Researcher: The target is a hemerythrin-like domain-containing protein from Sorangium, possibly just one domain of it: MKATQLLKGQHREAERLFDLALSTTGDVRGATDELTKHLLAHMLAEQVVLFPELLAIEPDLIGGACEEHTVTRFEIRRVVGTAPEDPSFKARLATLRELVTRHAEEEERDLLPRIEAELTEDTNERLGRQMLELFEALVAHSRRHHASSHAPLRTARAA

The starting design is a 66-residue minibinder: MSDEEIEKLQKYRKKSEEGDDDEDFFDALLRLSWTNPEVVQKFARKIIKGAREKKDDEDDKEEEEE

This is the structural model for those sequences.
């Protein structure tokens, strides 16, 4: 899977997770947690794997994306720190949605075509595999509350 | 760039694995990716490789020698 295909798919899933978090009346915390894990893992895969490959080619575009990731991360912290019953919760979540939607639209319009044009298909697919591996590792790391108890403690505790 | 920063990342990762303070781990990675891309790229490879070796280590310890 190409990095460009992976990113589009993750942008679509983010939209679905926003719709769920904004419309649910039951487990708002669970829906919000799934959303924020997705966003953080998505941004990390971009900054850690993808952006270093593009920094020399598009330094202003990557710099702007990193600044938008920083602002997005702060709004994530504000959302996570707000009780769902707080009157500001939905406004903070809506603000987060606006930041993410605008950023995703700019990436799909400006960045993804540059990746397709400047990188070989083999490179685009290699980056996609590396990004997916990191993304899944981060999400699995965060999901251990669900997957729970049978994690092998022997090697993981060798700190 | 320093061994101390790498050590802090490893501590934040460990806390995050225990279900605490994912934000500290993600914050450190996002900040360092802008200022120290080599360190973060190296750490990302360790995260991916560590997840794979963790599974392989369990199998290897069960059947393997040295």
């Amino acid at each position: 899977m190409k990095a460009t295909q992976l990113l589009k798919g993750q942008h679509r899933e983010a939209e679905r997770l926003f719709d769920l978090a904004l419309s649910t009346t039951g487990d708002v915390r669970g829906a919000t947690d799934e959303l924020t894990k997705h966003l953080l893992a998505h941004m990390l895969a971009e900054q850690v794997v993808l952006f270093p490959e593009l920094l020399a080619i598009e330094p202003d575009l990557i710099g702007g994306a990193c600044e938008e990731h920083t602002v997005t991360r702060f709004e994530i912290r504000r959302v996570v720190g707000t009780a769902p019953e707080d009157p500001s919760f939905k406004a903070r979540l809506a603000t987060l949605r606006e930041l993410v939607t605008r950023h995703a639209e700019e990436e799909e319009r400006d960045l993804l075509p540059r990746i397709e044009a400047e990188l070989t298909e083999d490179t685009n697919e290699r980056l996609g595999r590396q990004m997916l591996e990191l993304f899944e590792a981060l999400v699995a790391h965060s999901r251990r509350h669900h997957a729970s108890s049978h994690a092998p403690l022997r090697t993981a505790r060798a700190a | 760039m320093s061994d101390e920063e790498i050590e802090k990342l490893q501590k934040y990762r460990k806390k995050s694995e225990e279900g605490d303070d994912d934000e500290d781990f993600f914050d450190a990675l996002l900040r360092l990716s802008w200022t120290n891309p080599e360190v973060v790229q190296k750490f990302a490879r360790k995260i991916i490789k560590g997840a794979r070796e963790k599974k392989d280590d369990e199998d290897d310890k069960e059947e393997e020698e040295e």

Where does it sit?

Modeller: On a mostly helical surface. The binder's second helix lays Phe26, Leu29 and Leu30 against a hydrophobic patch around target Leu40, Met43 and Leu44, while binder Asp27 pairs with target Arg73. Its third helix sets Ala44, Ile47 and Ile48 against target Leu134 and Ala137, and binder Arg52 pairs with target Glu133. Its first helix reaches target His141. All structures and binding effects here are computed estimates, which only experiments could confirm.

Researcher: Does Glu18Asp + Asp20Gly + Glu23Leu + Phe26Leu reduce the binder's affinity?

Modeller: No, it raises predicted affinity. Binder Glu23 only grazes target Val80, whereas leucine packs against both Val80 and Leu40, plausibly extending the hydrophobic interface. Binder Leu26 keeps target Leu40 but lacks the phenylalanine's contacts with Leu44 and Leu138. Binder positions 18 and 20 make no lasting contact before or after. No single mutation can take the credit, but together they become the current lead.

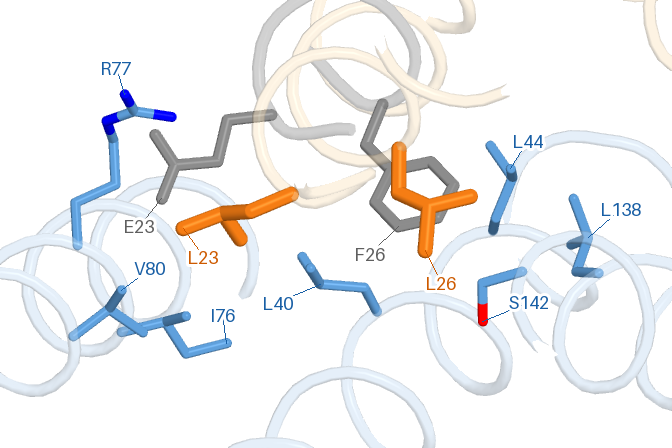
Phe26Leu and Glu23Leu near target Leu40, Leu44 and Val80, with old side chains gray, new ones orange and target residues blue. In every panel, a dashed line is a polar contact in that particular model; the discussion ignores those that don't recur across predictions.

Researcher: Does Glu17Ile + Arg31Thr bring about stronger binding than the current lead's?

Modeller: No, predicted binding weakens sharply, and the variant has no reliable placement on the target. In the lead, binder Glu17 rests against target His145, with a backbone hydrogen bond, and binder Arg31 lies against target Arg73 despite their like charges. Both replacements branch close to the backbone, which may unsettle their helices.

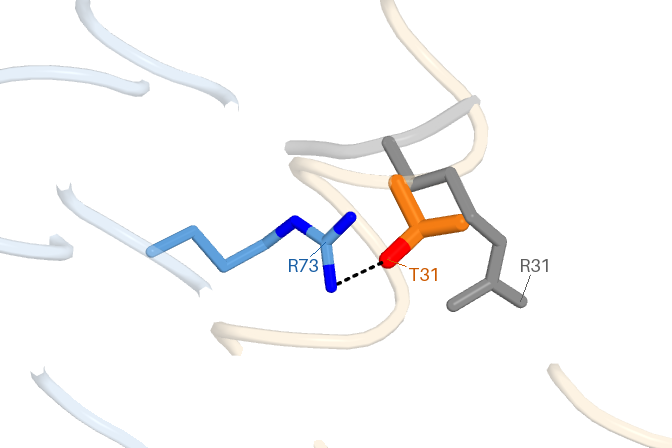
Arg31Thr beside target Arg73.

Researcher: What's the likely effect of Leu29Gln + Arg52Ile?

Modeller: Likely a large loss in binding, with no dependable complex predicted. Binder Leu29 packs against target Leu44, where a polar amide is presumably less welcome. Isoleucine also cannot reproduce the salt bridge from binder Arg52 to target Glu133. Either change could be responsible.

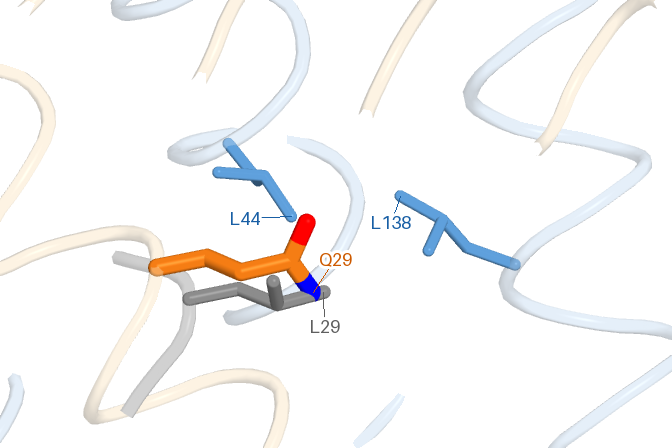
Leu29Gln near target Leu44 and Leu138.

Researcher: Is binding preserved, improved or reduced following Ser16Asp + Leu30Phe + Val40Ile + Gln41Asn?

Modeller: Greatly reduced, according to the prediction, which leaves the docking uncertain. Binder Leu30 nestles among target Met43, Leu44, Gln47 and Arg73, where an aromatic ring may not fit. Binder Ser16 hydrogen-bonds to target His141, and binder Gln41 to the backbone of target Val48, which binder Val40 just brushes. Several contacts are at risk together, so the cause is unresolved.

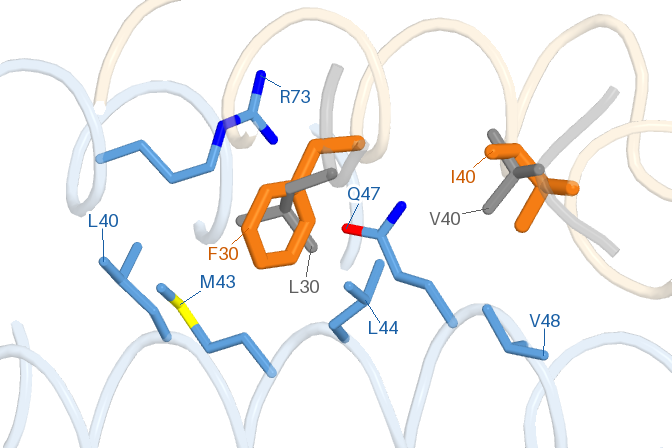
Leu30Phe and Val40Ile near target Met43, Leu44, Gln47 and Val48.

Researcher: Does Arg31Ala + Arg52Lys hurt binding?

Modeller: Yes, it is predicted to hurt. Alanine at binder position 31 removes the like-charge encounter with target Arg73, but also most of the packing. Binder Lys52 stays positive yet hardly reaches target Glu133, and the salt bridge is gone. Arginine's length and broad charged tip may matter there.

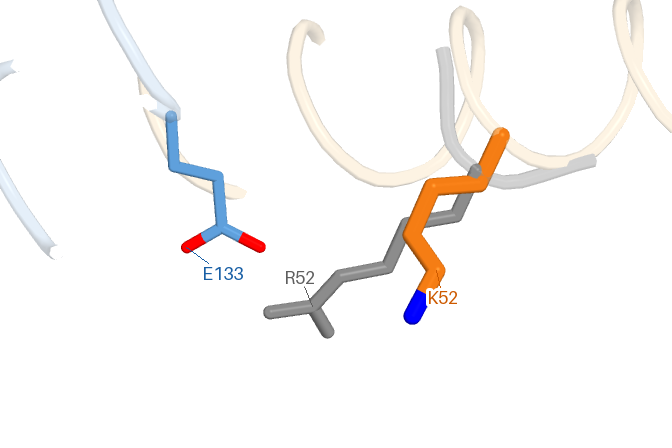
Arg52Lys beside target Glu133.

Researcher: Claim: the Asp22Ser + Val40Gly variant is a better binder than the current lead. Agree or disagree?

Modeller: Agree, it is predicted to bind better, and it becomes the lead. Binder Ser22 simply rests against target Ser142, giving up the aspartate's hydrogen bond there and its salt bridge to target Lys37. Binder position 40 still skims target Val48, though binder Gln41 loses its hydrogen bond to that residue. Meanwhile, binder Ser16 and Ile47 gain packing against target His141, and binder Asp27 against target Arg73. The smaller residues may let the binder settle differently.

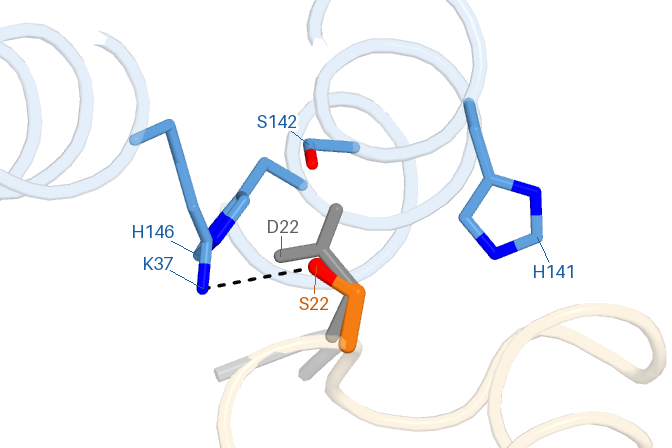
Asp22Ser near target Lys37, His141 and Ser142.

Researcher: Does Glu17Phe + Asp24Glu + Arg31Tyr + Ile48Glu reduce affinity?

Modeller: Yes, predicted affinity drops steeply, and no convincing arrangement emerges. Binder Ile48 lies against target Glu133 and Leu134, so glutamate would put a negative charge beside both an acid and a hydrophobic side chain. The other mutations alter binder Asp24's salt bridge partner role with target Arg77, and put rings where binder Glu17 meets target His141 and His145 and binder Arg31 meets target Arg73. Their effects cannot be separated.

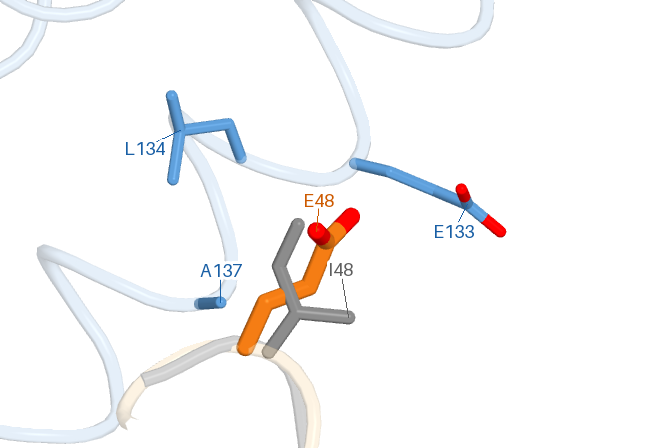
Ile48Glu near target Glu133, Leu134 and Ala137.

Researcher: Does Glu17Trp + Leu23Tyr + Gln41Trp + Ile48Phe strengthen binding relative to the lead?

Modeller: No, modelled binding is much weaker, without a trustworthy position for the binder. Large aromatics replace binder Glu17 by target His141, binder Leu23 against target Val80, and binder Ile48 against target Leu134. Another replaces binder Gln41, which only lightly meets target Val48 and Pro52. So much added bulk may keep the helices from seating.

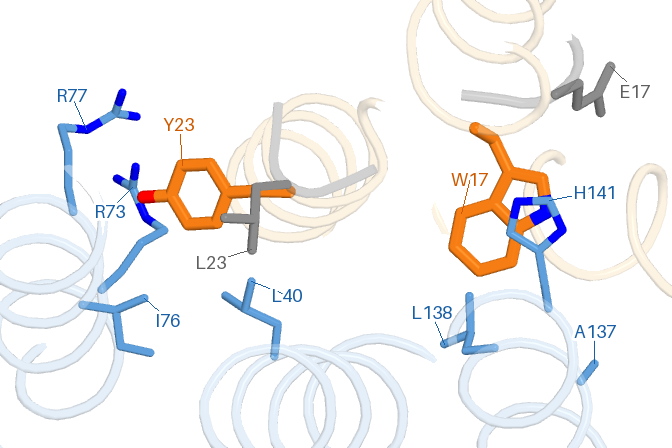
Leu23Tyr and Glu17Trp near target Leu40, Arg77 and His141.

Researcher: What should we expect from Leu29Met + Arg31Glu?

Modeller: Likely a loss in binding. Binder Met29 still packs against target Leu44, and binder Glu31 turns the like-charge pairing with target Arg73 into a salt bridge. Binder Gln41 even regains its hydrogen bond to target Val48. However, binder Ser16, Leu26 and Asp27 lose packing against target His141, Leu44 and Arg77, respectively. An attractive new charge pair may not compensate for a looser fit elsewhere.

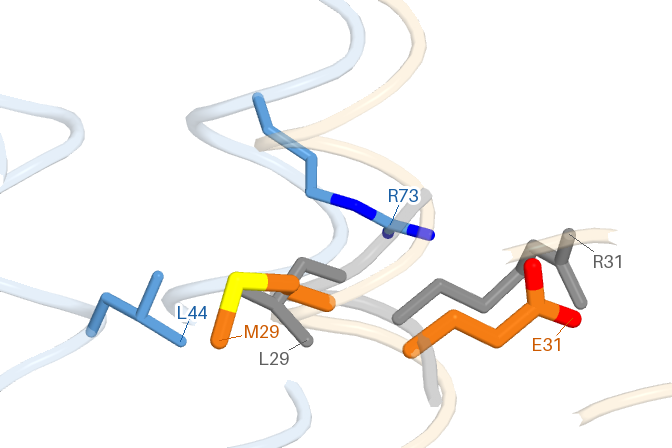
Arg31Glu and Leu29Met near target Arg73 and Leu44.

Researcher: After Ser16Pro + Leu29Val + Leu30Met + Ile47Tyr, is binding preserved, improved or reduced?

Modeller: Heavily reduced in the prediction, with the binder's position left in doubt. Proline removes the hydroxyl of binder Ser16, a hydrogen-bond partner of target His141, and can distort a helix. Both binder leucines against target Leu44 change shape, while tyrosine adds bulk where binder Ile47 meets target Ala137, Leu138 and His141. Any of these could spoil the fit.

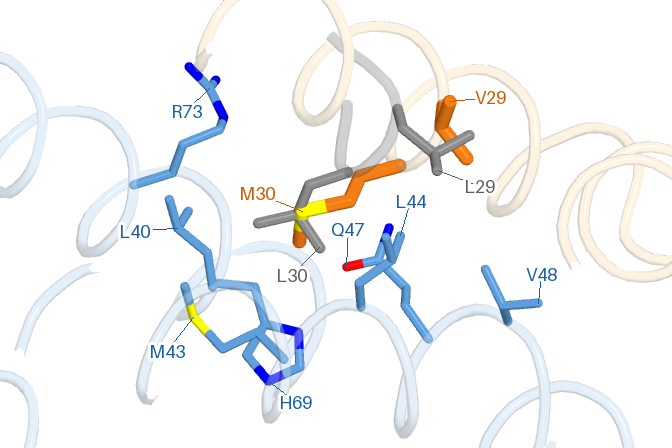
Leu30Met and Leu29Val near target Met43, Leu44 and Gln47.

Researcher: Does Leu30Ile + Ile48Phe harm binding?

Modeller: Yes, the predicted harm is large, and no credible complex forms. Both positions stay hydrophobic, but isoleucine shifts the branch point of binder Leu30 beside target Met43 and Leu44, and phenylalanine enlarges binder Ile48 against target Glu133 and Leu134. Shape appears to matter at one or both sites.

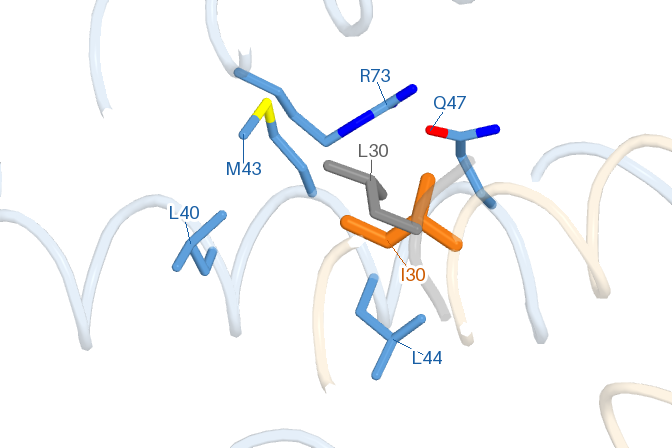
Leu30Ile among target Met43, Leu44, Gln47 and Arg73.

Researcher: Claim: Ser22Phe + Leu26Ile gives a better binder than the current lead. Agree or disagree?

Modeller: Disagree; it is predicted to bind worse. Binder Phe22 reaches beyond target Ser142 to His141 and His146, and binder Pro37 gains contact with target Pro52. But binder Ile26 keeps only target Leu40, losing the lead's contact with Leu44. Binder Ser16 and Ile47 also stop packing against target His141, and binder Arg31 against target Arg73. The ring may win its contacts by displacing its neighbours.

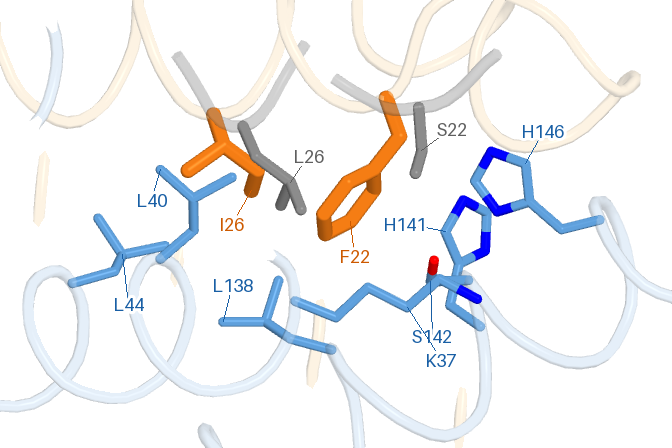
Ser22Phe and Leu26Ile near target Leu40, Leu44, His141, Ser142 and His146.

Researcher: Does Asp18Tyr + Ile48His lower affinity?

Modeller: Yes, computed affinity falls a long way, and the binding arrangement becomes unreliable. Binder Asp18 has only a glancing contact with target His145, while binder Ile48 packs against target Glu133 and Leu134. That makes the polar histidine ring the likelier culprit. Every variant replacing Ile48 has fared this way, although each carries other mutations.

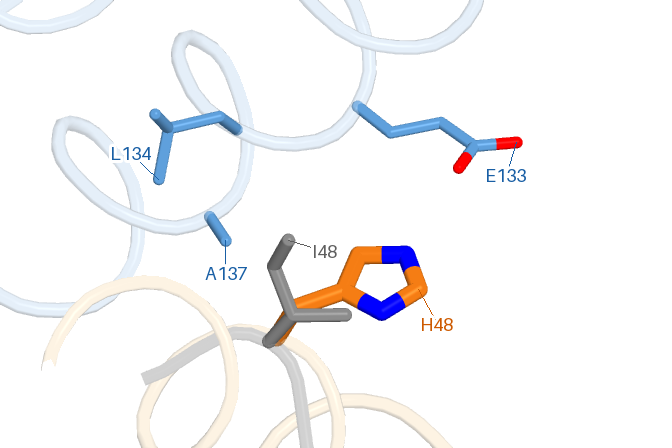
Ile48His near target Glu133, Leu134 and Ala137.

Researcher: Does Leu23Ala + Ala51Gly yield stronger binding than the lead's?

Modeller: No, binding is expected to weaken greatly, with no well-defined placement. Both mutations trim away packing, from binder Leu23 against target Val80 and from binder Ala51 against target Ala137. Glycine may also loosen the binder's third helix.

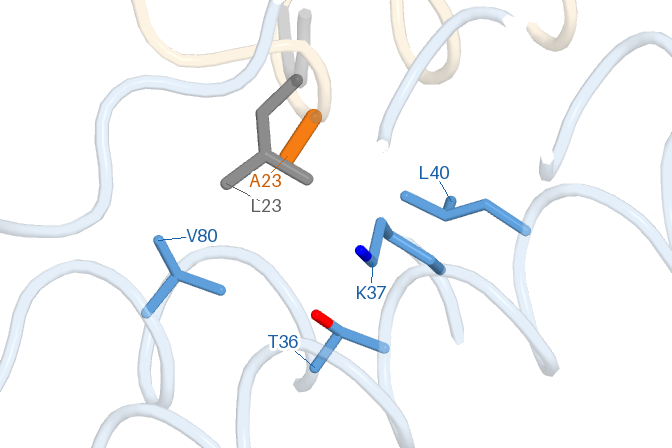
Leu23Ala near target Leu40 and Val80.

Researcher: What's the likely effect of Gly50Tyr + Ala51Asp?

Modeller: Likely a gain in binding, and this becomes the lead. Binder Gly50 has no persistent contact, but tyrosine packs against target His145 and hydrogen-bonds to it. Binder Asp51 keeps the alanine's contact with target Ala137 and adds a salt bridge to Arg144. Nearby, binder Asp21 meets target Ala147, and binder Ser22 forms a hydrogen bond with target His145, backbone to backbone. This grip on the helix end and following loop seems to outweigh the packing that binder Ser16 and Ile47 lose against target His141.

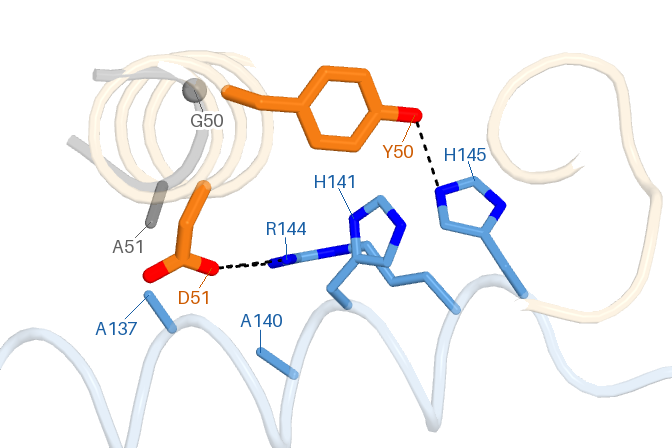
Ala51Asp and Gly50Tyr near target Ala137, Arg144 and His145.

Researcher: Does Trp34Pro + Ile47Val leave binding preserved, improved or reduced?

Modeller: Improved, by prediction, so both mutations carry forward. Binder Trp34 lies against target Gly63 and Cys66; proline keeps Cys66 and trades Gly63 for Gln47. Binder Val47 retains target Ala137 and Leu138. Binder Leu23 gains packing against target Arg77, and binder Arg31 no longer sits charge to charge with target Arg73, while binder Phe25 and Leu30 lose packing against target His141 and Gln47, respectively. Less bulk may allow better seating, though the contacts offer no clear explanation.

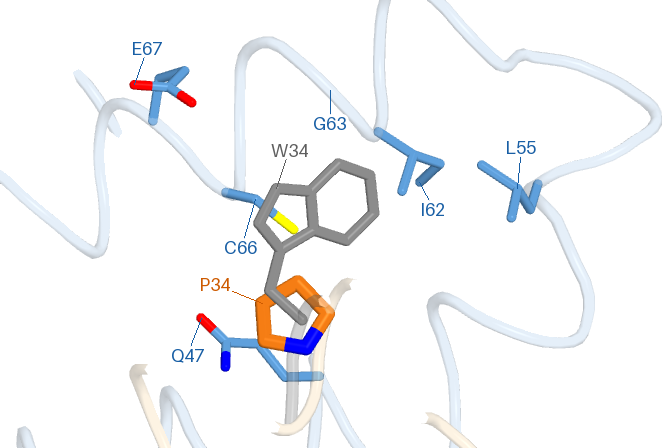
Trp34Pro near target Gln47, Gly63 and Cys66.

Researcher: Does Leu23Glu + Glu58Asp hurt binding?

Modeller: Yes, it is predicted to hurt badly. Binder Glu23 still touches target Val80, but loses the leucine's packing against Arg77 and forms no salt bridge in exchange. Binder Asp58, apparently too short, loses the glutamate's salt bridge to target Arg144. Binder Tyr50 also loses its hold on target His145, suggesting that this whole edge loosens.

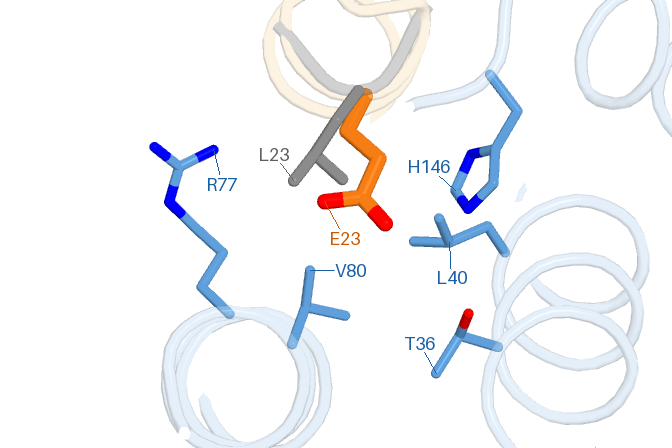
Leu23Glu near target Arg77 and Val80.

Researcher: Which design is best overall?

Modeller: The one combining Glu18Asp + Asp20Gly + Asp22Ser + Glu23Leu + Phe26Leu + Trp34Pro + Val40Gly + Ile47Val + Gly50Tyr + Ala51Asp. It is predicted to bind far better than the start, with a confidently modelled interface. Its sequence is: MSDEEIEKLQKYRKKSEDGGDSLDFLDALLRLSPTNPEVGQKFARKVIKYDREKKDDEDDKEEEEE

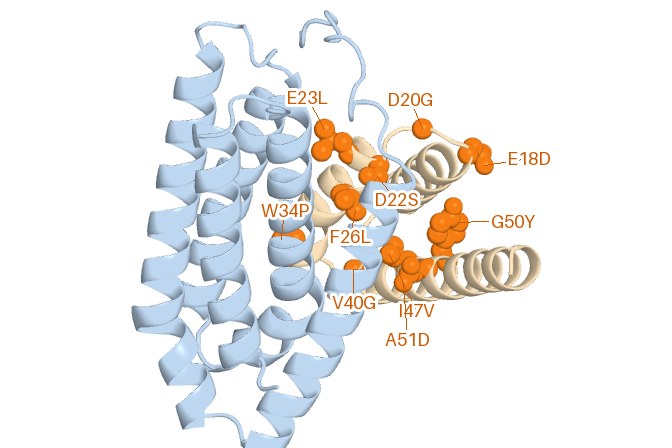
The final complex, with the target pale blue, the binder pale orange and side chains that differ from the start as orange spheres.

Researcher: What does this target want from a binder?

Modeller: The predictions favor medium-sized aliphatic side chains at the centre. Binder leucines 23, 26, 29 and 30 cover target Leu40, Met43, Leu44 and Val80, while binder Ala44, Val47 and Ile48 cover target Leu134, Ala137 and Leu138.

Around them, the predictions favor complementary charges with enough reach: binder Asp24 and Asp27 for target Arg77, with Asp27 also engaging Arg73; binder Asp51 and Glu58 for target Arg144; and binder Arg52 for target Glu133. Binder Ser16, Ser33 and Tyr50 supply hydrogen bonds to target His141, Gln47 and His145, respectively, and compact residues suit binder positions 22, 34 and 40.

They disfavor polar groups or added rings at the central hydrophobic positions, trimming binder Leu23, and shortening the salt-bridging residues at binder positions 52 and 58. Even conservative swaps at binder Leu29 and Leu30 call for caution. Since the mutations all come in groups, these preferences remain inferences about individual positions.